Designing a nanobody against an OST-HTH/LOTUS domain protein

The target is an OST-HTH/LOTUS domain protein from Actinomycetes: MTASVLKRTLLRKDPTFSESDHGYRTFGEVLRNLAERGIVELGTGPAAGDPEVSLPERDEAGDAFALVAAVVSESDGPSALSGLKNHLRKRRPDFSEKALGYRNFLQFCRAAAEAGAVTLRWDDDAEDYLVTT

The starting nanobody, numbered sequentially rather than by an antibody scheme: QVQLVESGGGLVQPGGSLRLSCAASGSLFRLLNVGWYRQAPGEQRESVASMDRGGNAEYADSVKGRFTISRDNAKNTVALQMNSLKPEDTAVYYCHAEGFRGPEEYEYWGQGTQVTVSS

The two are predicted to dock like this:
Amino acid sequence: MTASVLKRTLLRKDPTFSESDHGYRTFGEVLRNLAERGIVELGTGPAAGDPEVSLPERDEAGDAFALVAAVVSESDGPSALSGLKNHLRKRRPDFSEKALGYRNFLQFCRAAAEAGAVTLRWDDDAEDYLVTT
Amino acid sequence: QVQLVESGGGLVQPGGSLRLSCAASGSLFRLLNVGWYRQAPGEQRESVASMDRGGNAEYADSVKGRFTISRDNAKNTVALQMNSLKPEDTAVYYCHAEGFRGPEEYEYWGQGTQVTVSS
């Protein structure tokens, strides 16, 4: 929705709303502050000075990375990558790396490592990746 | 480098049993997670059963208690024992294997075998 539609909706729900009561001169300043805080996203709207306002996309990948880290941290020692997906599915039966946009589970776990949630190390003796937090 | 060849499909009456077998070629089999998928006409391909290289099995809810996946690393085979078959089990069944060795990633599919459950 646009900023103007959002303000009209706010005033319909709370006719006493005012930007100045919150320390801002304009509704645009309110929205920019919320965007800086990650509460909304601002985009190009149909008219100048009336941006498109949306909720930030949920970071489903980041939530899944945290789940992997939790599952790995609960293990006695490193987790073998080849069986880790099954351990994840015990906690979240509907887990799918493909639904998150990854080609396969190894690529999902590499992304989790880039995000800092886990560490992957190839182990020649196990012929597997070992996953730690 | 790995080829998967299914066998054991066919026509069976409701309540019957079939055993699908999948022969894998090559030396990588022991490193692969294996499974069975199926696709009915007009439907998307769906996972039926899987087994990781450690022997841990998972099943789709629709087949739990009726189907059993097994593997034999010495013979490079994967099997699916299908009991109490229903008409909704009618589909093409595909053998699947996937895995990795260091940076290398592998995925293989068989050509499929038809299973038809009909009175």
């Amino acid at each position: 929705m646009t900023a103007s539609v959002l303000k009209r909706t706010l005033l319909r729900k709370d006719p006493t709303f005012s930007e100045s009561d919150h320390g801002y001169r304009t509704f645009g300043e309110v929205l920019r502050n919320l965007a800086e805080r990650g509460i909304v996203e601002l985009g190009t709207g149909p008219a100048a000075g009336d941006p498109e306002v949306s909720l930030p996309e949920r970071d489903e990948a980041g939530d899944a990375f945290a789940l992997v880290a939790a599952v790995v941290s609960e293990s006695d020692g490193p987790s073998a990558l080849s069986g880790l997906k099954n351990h994840l599915r015990k906690r979240r039966p509907d887990f799918s790396e493909k639904a998150l946009g990854y080609r396969n589970f190894l690529q999902f776990c590499r992304a989790a490592a880039e995000a800092g949630a886990v560490t992957l190390r190839w182990d020649d003796d196990a012929e597997d990746y070992l996953v730690t937090t | 480098q790995v080829q998967l060849v299914e066998s054991g499909g066919g026509l069976v009456q409701p309540g019957g049993s079939l055993r699908l077998s999948c022969a894998a070629s090559g030396s990588l089999f022991r490193l692969l997670n294996v499974g069975w998928y199926r696709q009915a006409p007009g439907e998307q391909r769906e996972s039926v059963a899987s087994m990781d290289r450690g022997g841990n099995a998972e099943y789709a809810d629709s087949v739990k208690g009726r189907f059993t996946i097994s593997r034999d690393n010495a013979k490079n085979t994967v099997a699916l024992q299908m009991n109490s078959l229903k008409p909704e089990d009618t589909a093409v069944y595909y053998c699947h294997a996937e895995g990795f060795r260091g940076p290398e990633e592998y995925e293989y599919w068989g050509q499929g075998t038809q299973v038809t459950v009909s009175s």

Every structure and binding outcome here is a prediction, and nothing was measured.

Does Tyr59Phe reduce the binder's predicted affinity for the target? Tyr59 sits in CDR2 and makes no lasting contact with the target.

Result: No, predicted affinity is about the same. Phe59 makes no lasting contact either, so the lost hydroxyl probably had little to do at the interface. The starting design remains the baseline, the best design so far.

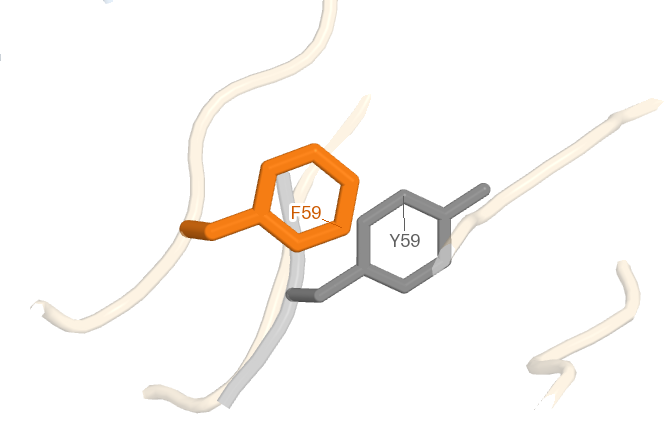
Tyr59Phe, with the old side chain gray and the new one orange; target residues, blue in close-ups, are too distant to appear. In every panel, a dashed line is a polar contact in that particular model; only those that persist from model to model count as bonds in the text.

Would you expect Glu58Asp/Glu105Asp to destabilise the complex? Glu58 in CDR2 grazes target Asn86. Glu105 in CDR3 hydrogen-bonds to target Asn104 and Gln107, rests against Leu106 and Gln107, and pairs with Arg110.

Result: No, the complex is likely stabilised, and this mutant becomes the baseline. Asp58 forms a salt bridge with target Arg89. Asp105 keeps its hydrogen bonds and switches its salt bridge to target Arg103. The shorter acids may meet these arginines more comfortably, though neither substitution can be credited alone.

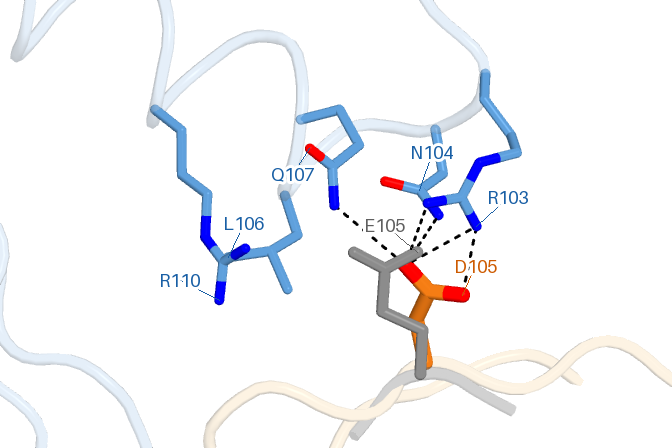
Glu105Asp with target Arg103, Asn104, Leu106, Gln107 and Arg110.

Which is predicted to bind more strongly, Glu98Asp/Glu107Asp or the baseline? In CDR3, Glu98 only brushes target Lys85 and Lys98, while Glu107 has no consistent partner.

Result: The baseline, by a large predicted margin. Asp98 loses touch with the target, and Asp107 just skims target Lys98, Arg103 and Asn104. Shorter reach toward the lysines may matter, but such faint contacts hardly explain so large a drop.

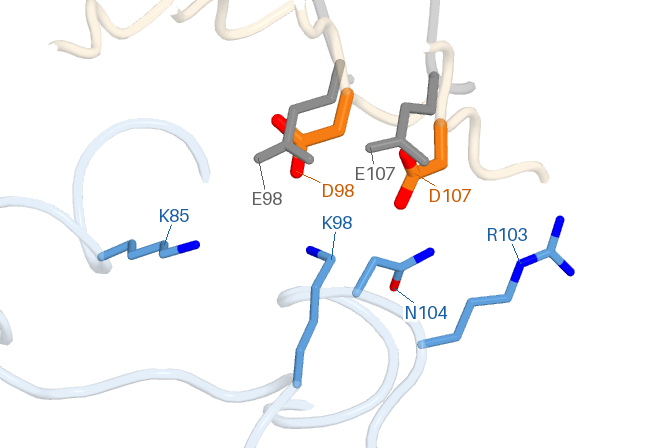
Glu98Asp/Glu107Asp with target Lys85, Lys98, Arg103 and Asn104.

Does Asn56Asp/Phe100His/Gly102Leu lower the predicted affinity? The backbone of Asn56 in CDR2 hydrogen-bonds to target Asn86. In CDR3, Phe100 nestles among target Leu81, Ser82, Leu106, Trp122, Asp128 and Tyr129, and the Gly102 backbone bonds to Tyr129.

Result: Yes, predicted affinity falls sharply, so the baseline stays. Asp56 adds a salt bridge to target Lys90, but His100 no longer reaches Trp122 or Asp128. Leu102 leans on Trp122 and Tyr129 without the backbone bond. A smaller, more polar ring may suit this largely hydrophobic pocket poorly, although the blame cannot be divided.

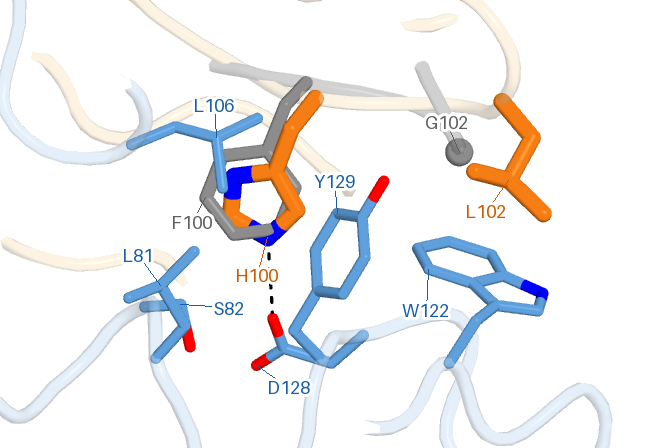
Phe100His/Gly102Leu with target Leu81, Ser82, Leu106, Trp122, Asp128 and Tyr129.

Would you expect Arg30Tyr to make the complex less stable? Arg30 in CDR1 forms a salt bridge with target Glu127.

Result: No, the complex is likely more stable, and Tyr30 joins the baseline. It both hydrogen-bonds to Glu127 and lies against it. Binder Arg101 already offers that glutamate a positive charge, so a ring with a hydrogen-bond donor may add more than another flexible arginine.

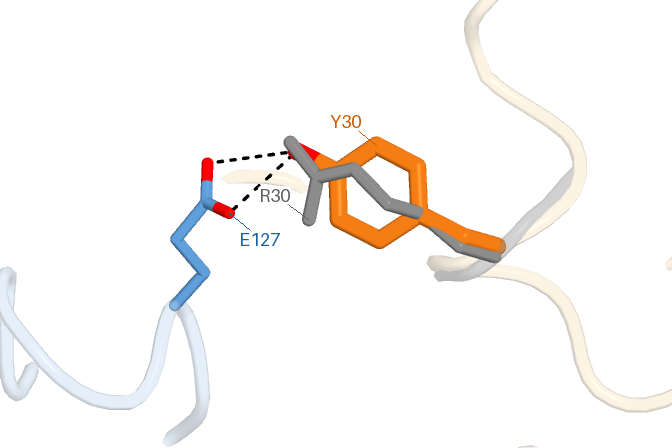
Arg30Tyr with target Glu127.

How does Asp58Tyr/Tyr59Phe/Asp105Glu rank against the baseline? Asp58 pairs with target Arg89, and Tyr59 has no regular contact. Asp105 pairs with target Arg103 and hydrogen-bonds to Asn104 and Gln107.

Result: The mutant is predicted to be stronger, and all three substitutions carry forward. Tyr58 lies against target Asn86 and Arg89 and hydrogen-bonds to the Pro93 backbone. Glu105 retains target Arg103 and Asn104 and touches Leu106, while Phe59 stays clear. Binder Ser47 and Ser50 gain hydrogen bonds to Arg89 and Asn86, respectively. The broad tyrosine ring is a plausible contributor, but this mutant does not isolate it.

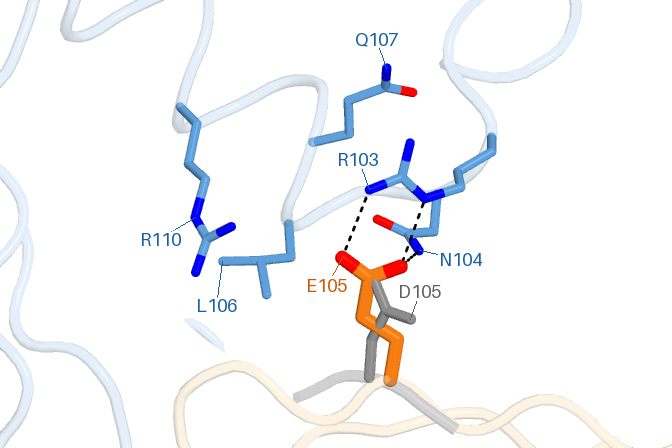
Asp105Glu with target Arg103, Asn104, Leu106, Gln107 and Arg110.

Does Glu98Asp on its own weaken predicted binding? In the current baseline, Glu98 forms a salt bridge with target Lys85 and sits near the like charge of target Glu97.

Result: Yes, predicted binding is far weaker, and the baseline holds. Asp98 has no stable contact, and the binder also loses its Tyr30 hydrogen bond to Glu127 and its Arg101 contact with Trp122. Aspartate has the same charge but one less methylene, which probably leaves it short of Lys85.

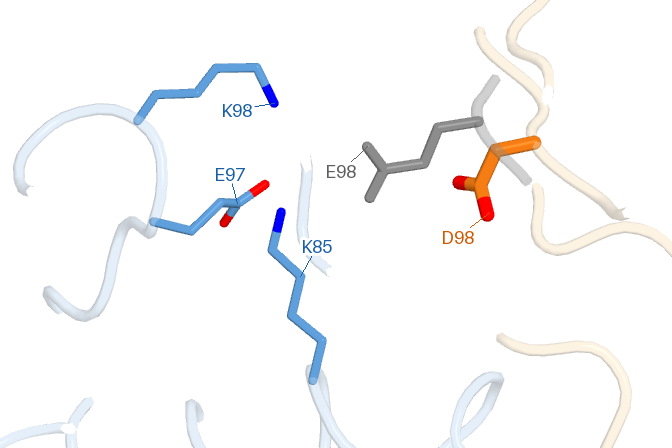
Glu98Asp with target Lys85, Glu97 and Lys98.

Would you expect Phe100Tyr to destabilise the complex? Phe100 occupies the target pocket lined by Leu81, Ser82, Leu106, Trp122, Asp128 and Tyr129.

Result: Yes, the complex is likely destabilised, so Phe100 stays. Tyr100 keeps target Leu81 and Leu106, touches Asn104 and hydrogen-bonds to the backbone of Phe105 and Leu106, but leaves the rest of the pocket. Satisfying the hydroxyl may cost the ring its better seat.

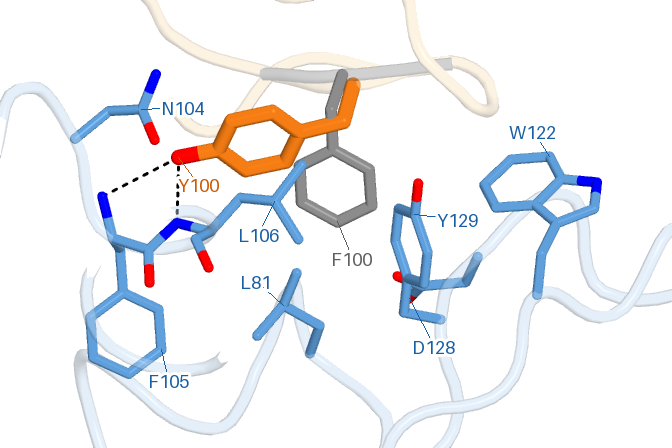
Phe100Tyr with target Leu81, Asn104, Phe105, Leu106, Trp122, Asp128 and Tyr129.

Which is expected to hold the target more tightly, Tyr30Ile/Leu31Phe/Glu98Asp or the baseline? Tyr30 and its CDR1 neighbour Leu31 both rest on target Glu127, Tyr30 also hydrogen-bonds to it, and Glu98 pairs with target Lys85.

Result: The baseline is predicted to bind far more tightly. None of the new residues keeps a dependable contact, and binder Arg101 lets go of Glu127 and Trp122. Isoleucine cannot replace tyrosine's hydrogen bond, but Glu98Asp alone causes a large drop, so the cost of the CDR1 substitutions is unclear.

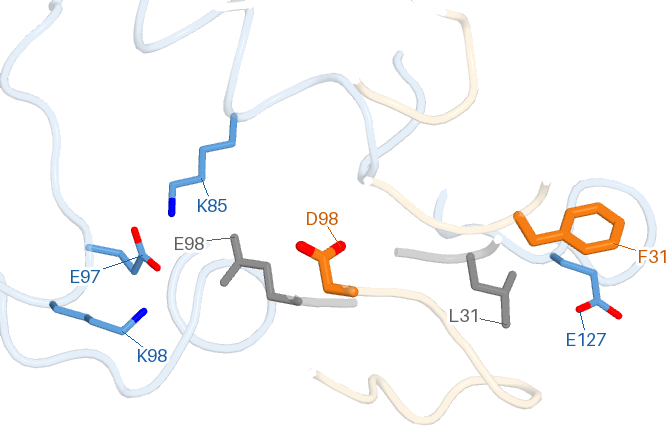
Glu98Asp and Leu31Phe with target Lys85, Glu97, Lys98 and Glu127.

Does Tyr30Arg/Glu98Asp/Phe100Tyr reduce the computed affinity? Tyr30 hydrogen-bonds to target Glu127, Glu98 pairs with target Lys85, and Phe100 sits between target Leu81, Leu106 and Trp122.

Result: Yes, predicted affinity drops, and the baseline is kept. Arg30 regains its salt bridge to Glu127, while Asp98 again finds no partner. Tyr100 keeps most of the pocket this time, hydrogen-bonding to target Asp128 and the Ser82 backbone. The loss is milder than with Glu98Asp alone, which the contacts do not clearly explain.

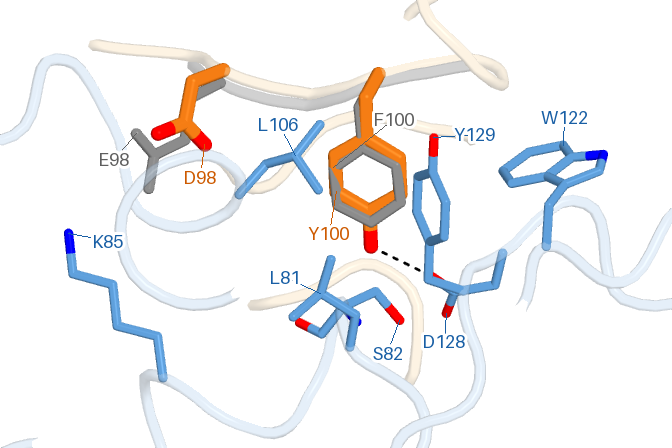
Phe100Tyr and Glu98Asp with target Leu81, Ser82, Lys85, Leu106, Trp122, Asp128 and Tyr129.

Would you expect Asn33His/Tyr58Asp to destabilise the complex? Asn33 in CDR1 hydrogen-bonds to the backbone of target Ser82. Tyr58 covers target Asn86 and Arg89 and bonds to the Pro93 backbone.

Result: Yes, the complex is likely much less stable, and the baseline stands. The binder shifts position, with His33 pressing on target Ser82, Gly83 and Asn86 and Asp58 pairing with Lys90. Binder Tyr37 picks up Asn86 and Arg89, but the Tyr30 and Ser47 hydrogen bonds disappear. A bulkier residue at 33, the missing ring at 58, or both may force the move.

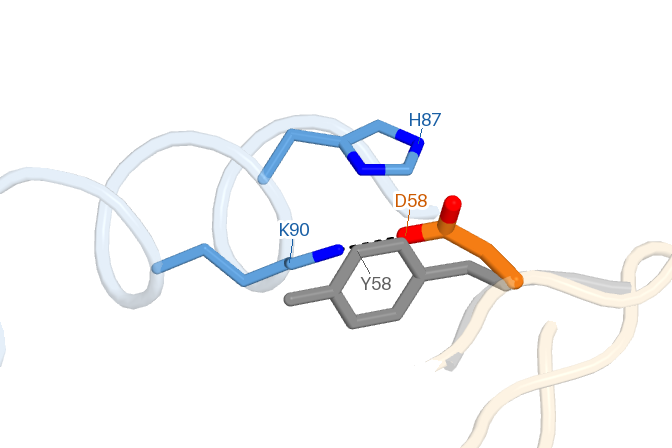
Tyr58Asp with target His87 and Lys90, the old binder laid onto the new pose.

How does Tyr30Asn/Leu31Val/Arg101Pro compare with the baseline? All three original residues meet target Glu127, with Arg101 in CDR3 forming a salt bridge to it and also lying against target Trp122.

Result: The baseline is expected to bind far more strongly. All three replacements lose contact, and binder Gly102 loses its backbone bond to target Tyr129. The shorter side chains probably cannot reach, and proline both removes the charge and constrains the loop. Their individual effects remain unknown.

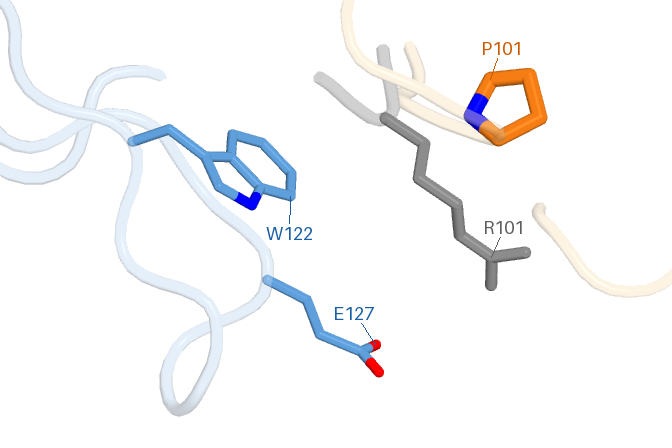
Arg101Pro with target Trp122 and Glu127.

Does Pro103Gly lower the modelled affinity? Binder Pro103 in CDR3 makes only glancing contact with target Arg110 and Tyr129.

Result: Yes, predicted affinity is lower, so the proline stays. Gly103 gains a backbone hydrogen bond to Tyr129, and binder Glu104 pairs with Arg110. However, the binder's Tyr30 hydrogen bond and Leu31 contact with Glu127 go, as does the Phe100 contact with Ser82. Proline's rigidity may hold the loop in a useful shape.

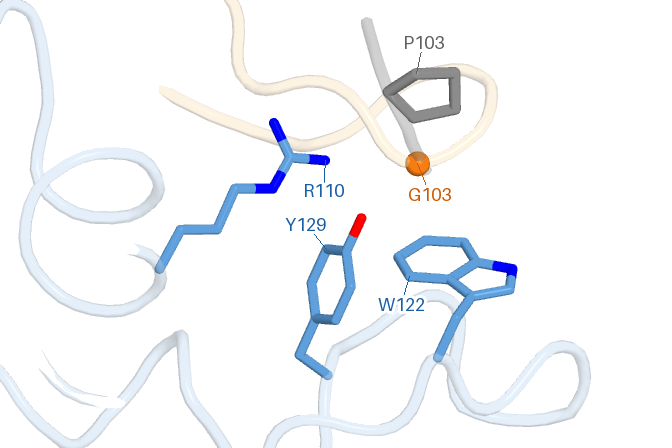
Pro103Gly with target Arg110, Trp122 and Tyr129.

Would you expect Tyr58Asp alone to destabilise the complex? Tyr58 rests on target Asn86 and Arg89 and hydrogen-bonds to the Pro93 backbone.

Result: Yes, predicted stability falls steeply, and the baseline is unchanged. Asp58 touches Arg89 and forms a salt bridge with it, but gives up Asn86 and Pro93. The binder's Ser47 and Ser50 hydrogen bonds vanish, along with the salt bridge from its Glu107 to target Lys98. This isolates the value of Tyr58, whose ring seems to support neighbouring contacts in a way that a small acid cannot.

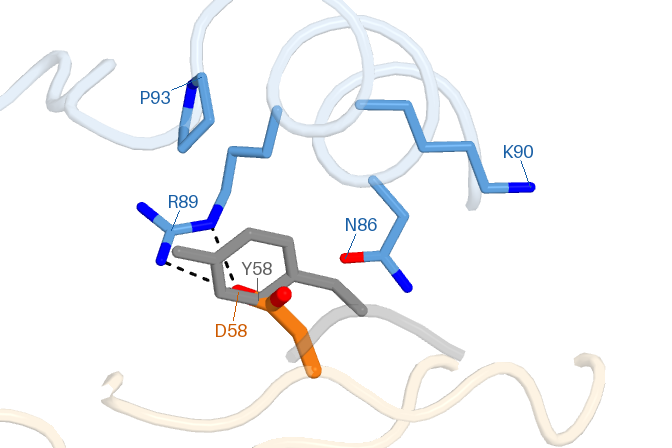
Tyr58Asp with target Asn86, Arg89, Lys90 and Pro93.

Which is predicted to bind more strongly, Arg53His/Tyr58Asp or the baseline? Arg53 in CDR2 hydrogen-bonds to target Ser82 and the Glu127 backbone and pairs with Asp128. Tyr58 spans target Asn86, Arg89 and Pro93.

Result: The baseline, by a wide predicted margin. The binder moves, and His53 keeps only a contact with Ser82. Asp58 pairs with target Lys85 and Arg89 and bonds to Ser96, but sits near the like-charged Glu97. Histidine lacks arginine's reach and dependable charge, though Tyr58Asp could account for the drop by itself.

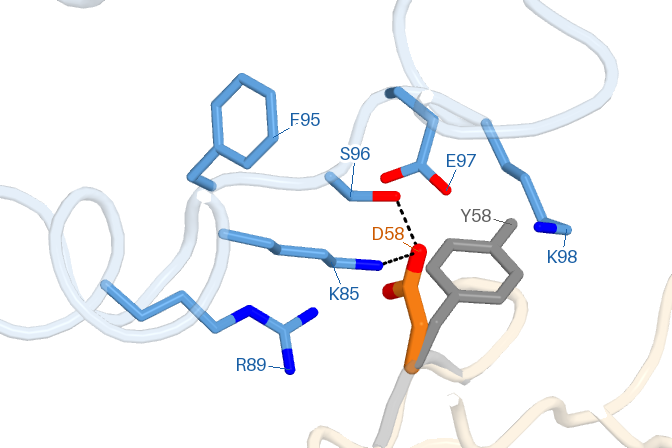
Tyr58Asp with target Lys85, Arg89, Phe95, Ser96, Glu97 and Lys98, the old binder laid onto the new pose.

Does Met51Tyr/Tyr58Gln/Gly102Met reduce predicted affinity? Met51 in CDR2 grazes target Asn86, Tyr58 lies on Asn86 and Arg89, and the Gly102 backbone bonds to target Tyr129.

Result: Yes, predicted affinity is far lower, and the baseline remains. The mutant has no reliably modelled binding position, so there are no contacts to explain the loss. Removing the ring at 58 and adding bulk at 51 or 102 are all possible causes.

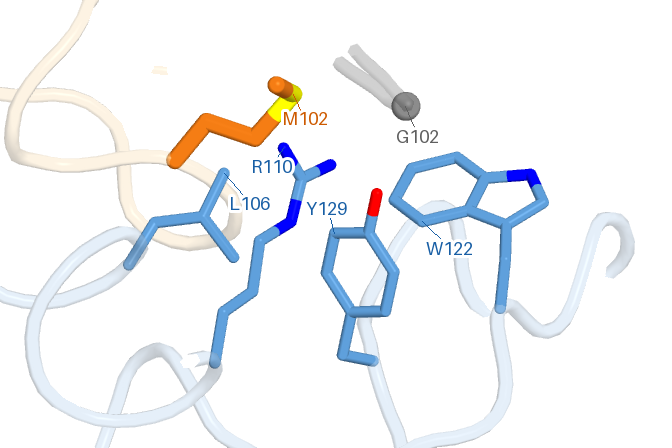
Gly102Met with target Leu106, Arg110, Trp122 and Tyr129, the mutant laid onto the earlier design's pose.

The best design overall is the baseline established by Asp58Tyr/Tyr59Phe/Asp105Glu. With position 105 back at glutamate, it differs from the start by Arg30Tyr/Glu58Tyr/Tyr59Phe. It is predicted to bind far better than the start, with a confidently modelled interface.

Its sequence is: QVQLVESGGGLVQPGGSLRLSCAASGSLFYLLNVGWYRQAPGEQRESVASMDRGGNAYFADSVKGRFTISRDNAKNTVALQMNSLKPEDTAVYYCHAEGFRGPEEYEYWGQGTQVTVSS

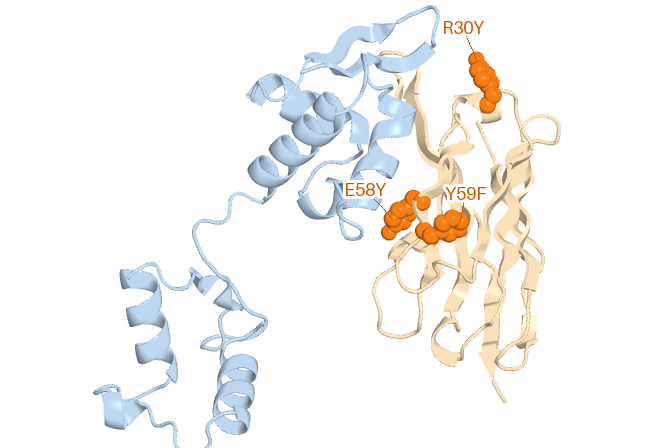
The final complex, with the target pale blue, the binder pale orange and side chains that differ from the start as orange spheres.

For this target, the predictions favor a plain aromatic ring at binder position 100, with phenylalanine filling the pocket around target Leu81, Leu106, Trp122 and Tyr129. They favor tyrosine at 58, over target Asn86 and Arg89, and at 30, against target Glu127. Position 98 needs an acid long enough to reach target Lys85, and position 103 does better with proline than glycine. Position 59 accepts tyrosine or phenylalanine.

The favored design also keeps Arg53, Arg101 and Leu31 around the target's acidic Glu127 and Asp128, and an acid at 105 facing target Arg103. Its Asn33 bonds to the target's Ser82 backbone and its Gly102 to target Tyr129. These positions were changed only in combination, so their individual importance is less certain.

The predictions argue against aspartate at 98, a more polar ring at 100, a more flexible residue at 103, and trading the ring at 58 for a salt bridge. Several mutants gain hydrogen bonds or charge pairs and still fare worse, so a new contact is best weighed against what the rest of the interface loses.